Q: The target is a response regulator transcription factor from Bradyrhizobium liaoningense, possibly just one domain of it.

Target: MAAGRVAICPEISEAIARSRLQDDASVIDTLSPREFEILRMLLDGRSAEEIAAAFNLSPKTVSNYHYAIKSKLGVSSDVELVLFGLRSSLIALVEERKH

Starting minibinder: PSLSIDEAYELFREAANEEADRAFGRAVSRVIRRLRASSPSDYYFYSADSPESLAFYRREFDRDFEGVDISDSFRELAFELFLLIIRELLRLRQ

Here is the predicted structure of the unmutated complex.
């Protein structure tokens, strides 16, 4: 599979293939249960103070979770985290699950 | 206007600082929270196009960007990205 547009080495071709095989569900599965709960609250628009209160955590500990979540999801900013939530359907303004 | 969310974000990322990124995140989070707490009858929260809705979103945006050290042109770019995100949130609500 040679792409004539750009010189493609095997390492770059492999990285592209890996990103296509990995989906949001797979990345989300790397989160601990606590991390996923915090992610849901972040995407629900909850402040760090609200999250800290909900879990009896310090603001520092919530900051550490926030960083770890972004790292595991492969995002580097809060804007990217929101964009991840939109893409993965984790942000829902009304009941979005079909049951 | 032709900017996608991805295109607008790339421009934002090139000039953003950590303070602006955090302010943006807080502004979006607050709007998400307000939209979740609202009902369908709160129509002025559900249109990015009406003057009333734009005034609401501008106020929500400005609350977190007050005192953030950025240029006026970057602030307007950030607001455009904010509105693009809001429009996508509203589309998903439908």
């Amino acid at each position: 599979m040679a792409a004539g547009r750009v010189a493609i080495c095997p390492e770059i071709s492999e990285a592209i293939a890996r990103s296509r095989l990995q989906d949001d569900a797979s990345v989300i599965d790397t989160l601990s249960p606590r991390e996923f709960e915090i992610l849901r609250m972040l995407l629900d628009g909850r402040s760090a103070e609200e999250i800290a209160a909900a879990f009896n955590l310090s603001p520092k500990t919530v900051s550490n979770y926030h960083y770890a979540i972004k790292s595991k999801l492969g995002v580097s900013s809060d804007v990217e985290l929101v964009l991840f939530g939109l893409r993965s359907s984790l942000i829902a303004l009304v009941e979005e699950r079909k049951h | 206007p032709s900017l996608s969310i991805d295109e607008a974000y790339e421009l934002f990322r090139e000039a953003a600082n950590e303070e602006a990124d955090r302010a943006f995140g807080r502004a979006v989070s607050r709007v998400i929270r307000r939209l979740r707490a609202s009902s369908p009858s709160d129509y002025y929260f559900y249109s990015a196009d009406s003057p009333e809705s734009l005034a609401f979103y501008r106020r929500e945006f400005d609350r977190d960007f007050e005192g953030v050290d950025i240029s006026d042109s970057f602030r307007e770019l950030a607001f455009e990205l904010f509105l693009l995100i809001i429009r996508e949130l509203l589309r998903l609500r439908q």

How does this design sit?

A: Its first, second and fifth helices cover a hydrophobic stretch of the target: Val79, Val82, Leu83, Leu86, Ile91 and Leu93. Binder Asp21 and Arg36 add polar contacts. Every structure here, and every gain, loss or lack of change, is computed rather than measured.

Q: The first trial puts tyrosine in place of the binder's Ile32. What happens?

A: Ile32 rests against target Asp44 and Ile91. Predicted affinity is far lower than for the parent, meaning the best design so far. No reliable pose emerges; the ring may not fit the way this parent sits.

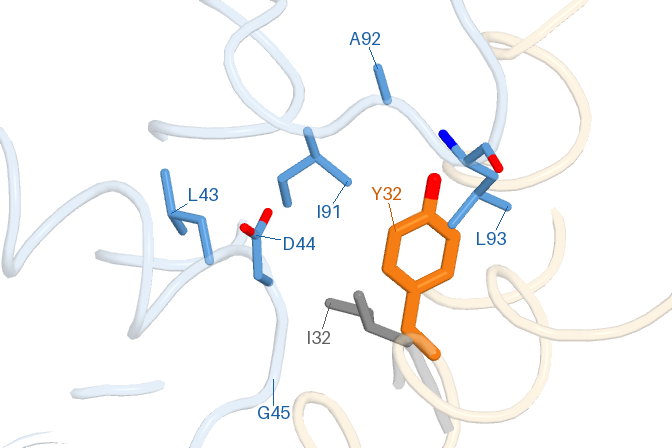
Tyrosine in place of Ile32, overlaid on the parent's pose near target Asp44 and Ile91, with the old side chain gray, the new orange and the target's residues blue. Each close-up shows one of several predicted models, with close polar atoms joined by dashes; the text counts only contacts that most of the models share.

Q: And glycine in place of binder Ser29?

A: Ser29 lies against target Gly45. The substitution is predicted to be strongly beneficial and is carried forward. Glycine only grazes target Leu43, Asp44 and Gly45, but the binder shifts. Some contacts go, while its Arg33 meets target Arg46 and hydrogen-bonds to the backbone of target Asp44. Removing the side chain probably lets the helix settle closer.

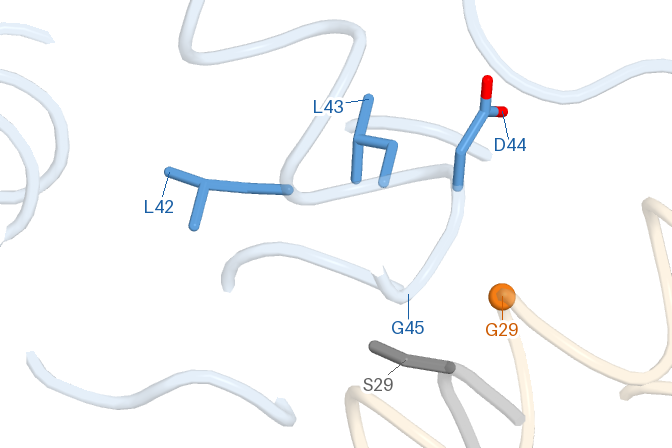
Glycine in place of Ser29, beside target Leu43, Asp44 and Gly45.

Q: What about leucine in place of binder Phe12, with tyrosine in place of Ile32?

A: Phe12 contacts target Val79, and Ile32 now contacts only target Ile91. Predicted affinity is higher, making this the parent. Leu12 hardly reaches Val79, while Tyr32 lies along target Ile91, Ala92 and Leu93 and hydrogen-bonds to the Ala92 backbone. Binder Arg13 gains a salt bridge with target Glu80. Gly29 may allow a pose that accommodates the ring, though this trial alone cannot separate the two substitutions.

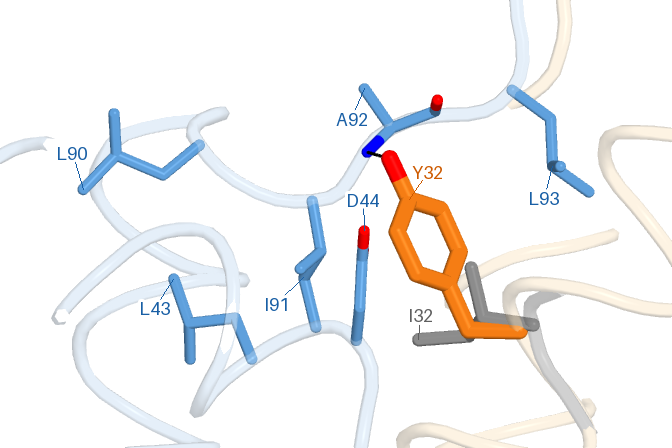
Tyrosine in place of Ile32, beside target Ile91, Ala92 and Leu93.

Q: Valine in place of binder Ile85?

A: Ile85 sits on target Val82 and Leu83. The variant is much less likely to bind, by the model. Valine only brushes them, so it is probably too short to fill this space.

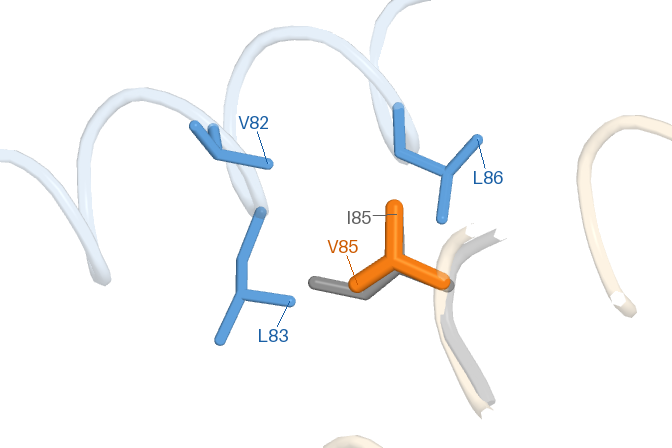
Valine in place of Ile85, near target Val82, Leu83 and Leu86.

Q: How does tyrosine in place of binder Gly29 fare?

A: Gly29 skims target Leu43, Asp44 and Gly45. Predicted affinity is far lower, with no dependable pose. A ring here probably obstructs the helix's close approach.

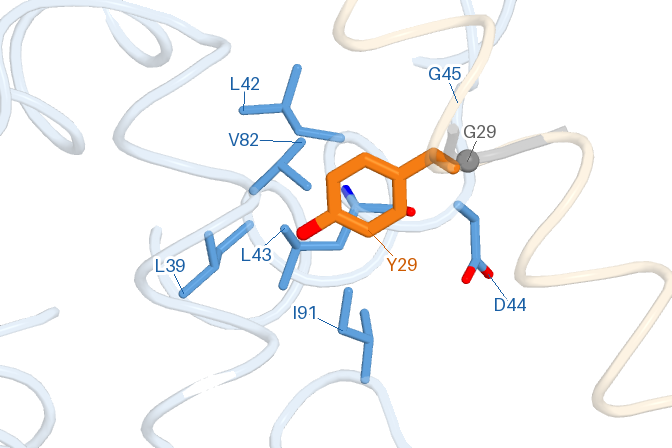
Tyrosine in place of Gly29, overlaid on the parent's pose near target Leu43, Asp44 and Gly45.

Q: Threonine in place of binder Tyr32, with leucine in place of binder Arg93?

A: Tyr32 spans target Ile91 to Leu93, and Arg93 touches target Leu93 and Glu95. The pair is predicted to be strongly deleterious. Threonine reaches only target Ile91, and the new leucine meets target Ala92. Losing tyrosine's reach and hydrogen bond plausibly matters, but either substitution could contribute.

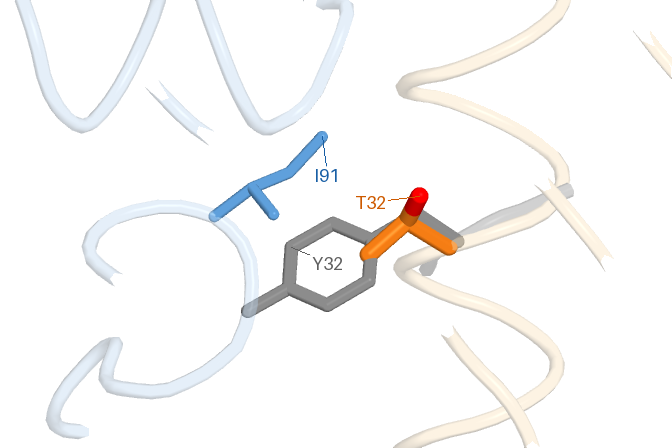
Threonine in place of Tyr32, beside target Ile91.

Q: What about phenylalanine in place of binder Tyr32?

A: Tyrosine covers that same target loop and hydrogen-bonds to its backbone at Ala92. Predicted affinity is much lower. Phenylalanine touches the same residues but cannot make the bond, which suggests that the hydroxyl is important.

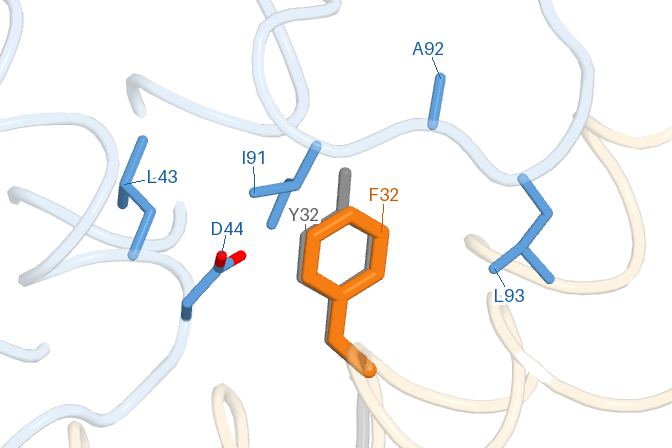
Phenylalanine in place of Tyr32, beside target Ile91, Ala92 and Leu93.

Q: And phenylalanine in place of binder Leu12?

A: Leu12 scarcely meets target Val79. This reversal is predicted to be beneficial and gives the new parent. The larger side chain regains contact with Val79, apparently outweighing the loss of binder Arg13's salt bridge. The earlier paired gain therefore seems to come from Tyr32.

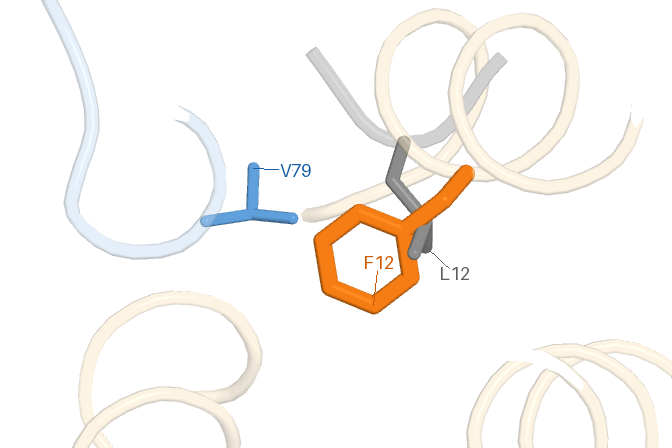
Phenylalanine in place of Leu12, beside target Val79.

Q: Glutamate in place of binder Asp21?

A: Asp21 sits against target Ser77 and Asp78 and hydrogen-bonds to the backbone of Asp78 and Val79, despite the nearby like charge. By the model, this variant is far less likely to bind, and its pose is uncertain. The charge is unchanged, so the extra length probably spoils the hydrogen-bond geometry.

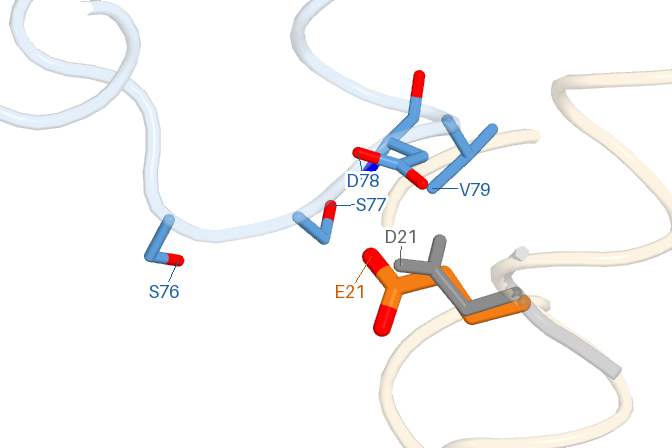
Glutamate in place of Asp21, overlaid on the parent's pose near target Ser77, Asp78 and Val79.

Q: What does serine in place of binder Arg26 do?

A: Arg26 makes only glancing contact with target Gly45. Predicted affinity is far lower. Serine grazes the same residue, and the contacts do not explain the drop.

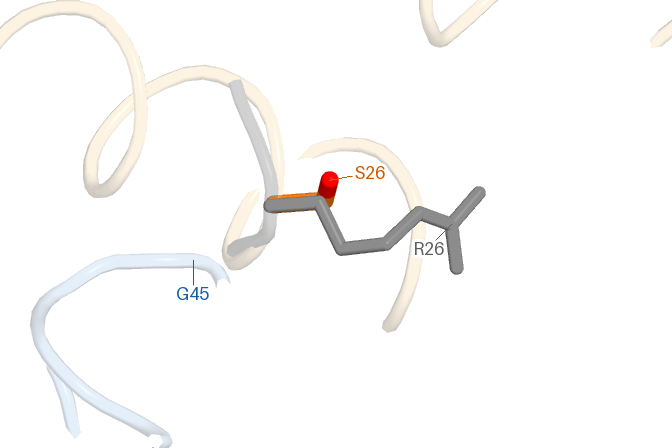
Serine in place of Arg26, near target Gly45.

Q: Methionine in place of binder Tyr46?

A: Tyr46, on the third helix, has no consistent contact with the target. The substitution is predicted to be neutral, so the parent stays. Methionine has none either, as expected for a position outside the interface.

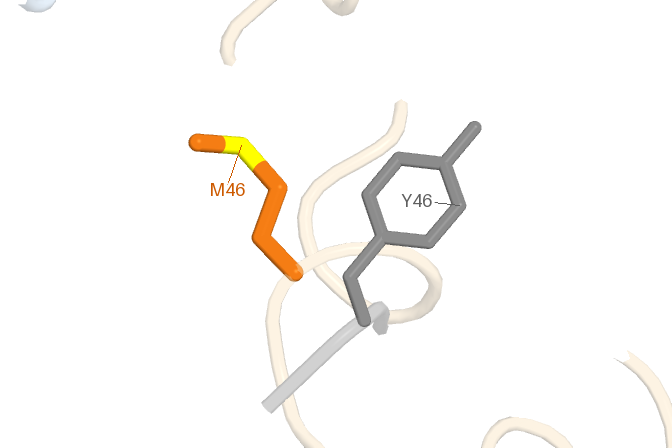
Methionine in place of Tyr46, with no target residue close enough to show.

Q: Tyrosine in place of binder Val28, together with phenylalanine in place of Gly29?

A: Val28 rests on target Val82, and Gly29 skims target Leu43 to Gly45. Together they are predicted to be strongly deleterious. Both rings touch Val82, and Phe29 also presses on Leu43 to Gly45, but the pose shifts and binder Arg33 loses its hold on target Asp44. The added bulk probably displaces the helix, though neither substitution is isolated.

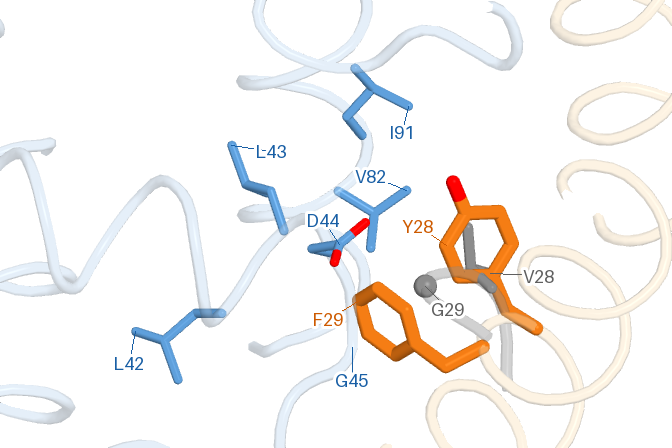
Tyrosine in place of Val28 and phenylalanine in place of Gly29, near target Leu43, Asp44, Gly45 and Val82.

Q: How about leucine in place of binder Tyr32, with tryptophan in place of Glu88?

A: Tyr32 holds the target loop around Ala92, and Glu88 leans on target Leu86. Predicted affinity is much lower, and no trustworthy pose appears. Leucine cannot make tyrosine's hydrogen bond, and tryptophan may add crowding; their shares are unknown.

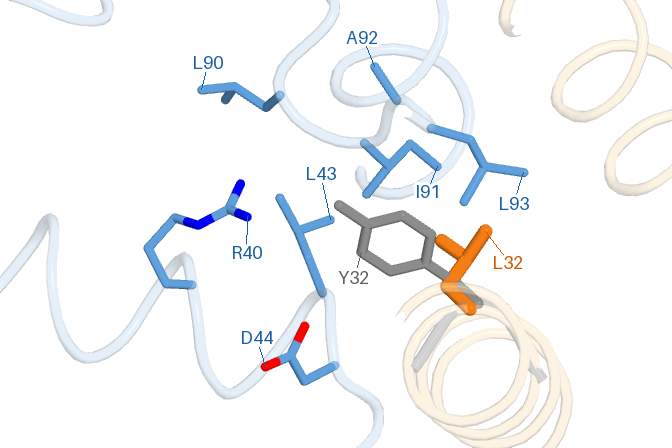
Leucine in place of Tyr32, overlaid on the parent's pose near target Ile91, Ala92 and Leu93.

Q: Isoleucine in place of binder Arg13?

A: In this parent, Arg13 just brushes target Glu80. Predicted affinity is about the same, and the substitution is not kept. Isoleucine only grazes target Ser77 and Val79, so neither side chain seems to contribute much.

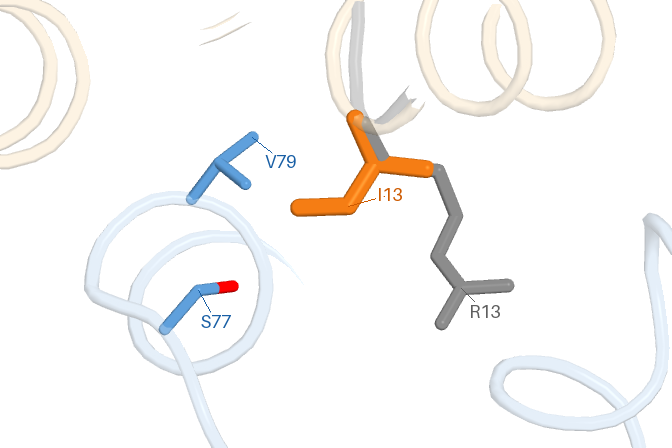
Isoleucine in place of Arg13, near target Ser77 and Val79.

Q: And leucine in place of binder Arg36?

A: Arg36 forms a salt bridge with target Asp44, although target Arg40 is close. The model makes this design much less likely to bind. The binder adopts a different pose, with leucine hardly reaching target Ile91. The salt bridge probably helps orient the helix.

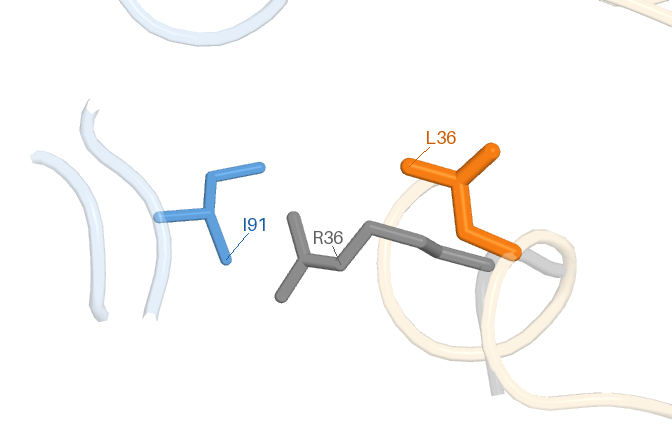
Leucine in place of Arg36, near target Ile91.

Q: Phenylalanine in place of binder Leu35, with leucine in place of Ile85?

A: Leu35 contacts target Leu93, and Ile85 contacts target Val82 and Leu83. Predicted affinity is far lower. Phe35 finds no lasting contact, Leu85 keeps only Leu83, and binder Tyr32 loses its hydrogen bond as the pose shifts. Both positions remain hydrophobic, so shape is the likely problem at one or both.

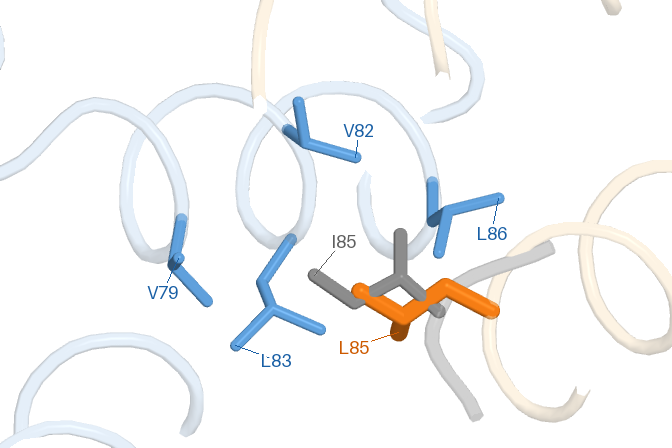
Leucine in place of Ile85, near target Val79, Val82, Leu83 and Leu86.

Q: Which design is best overall?

A: The one from the eighth trial: PSLSIDEAYELFREAANEEADRAFGRAVGRVYRRLRASSPSDYYFYSADSPESLAFYRREFDRDFEGVDISDSFRELAFELFLLIIRELLRLRQ

Its predicted affinity is far higher than the starting design's, and its modelled interface is confident. It carries glycine in place of Ser29 and tyrosine in place of Ile32. Only Gly29 distinguishes it from the first trial's variant, so the tyrosine's predicted benefit depends on that neighbor.

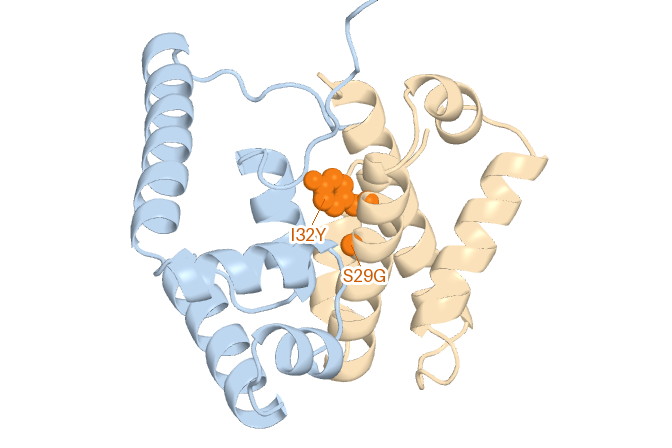
The final complex, with the target pale blue, the binder pale orange and the side chains that differ from the start as orange spheres.

Q: What does this target want from a binder?

A: The predictions favor a second helix with glycine at 29 and, alongside it, tyrosine at 32 to hydrogen-bond to the backbone of target Ala92. That helix also does best with the short Asp21 against the target's backbone and the positive Arg36 opposite target Asp44. For hydrophobic contact, they favor binder Phe12 on target Val79 and binder Ile85 on target Val82 and Leu83. Binder Arg26 is preferred to serine for unclear reasons, while positions 13 and 46 tolerate the substitutions tried.

In the binder, the predictions argue against bulk at 29, removing the hydroxyl at 32, lengthening Asp21, shortening Ile85 and giving up the salt bridge at 36.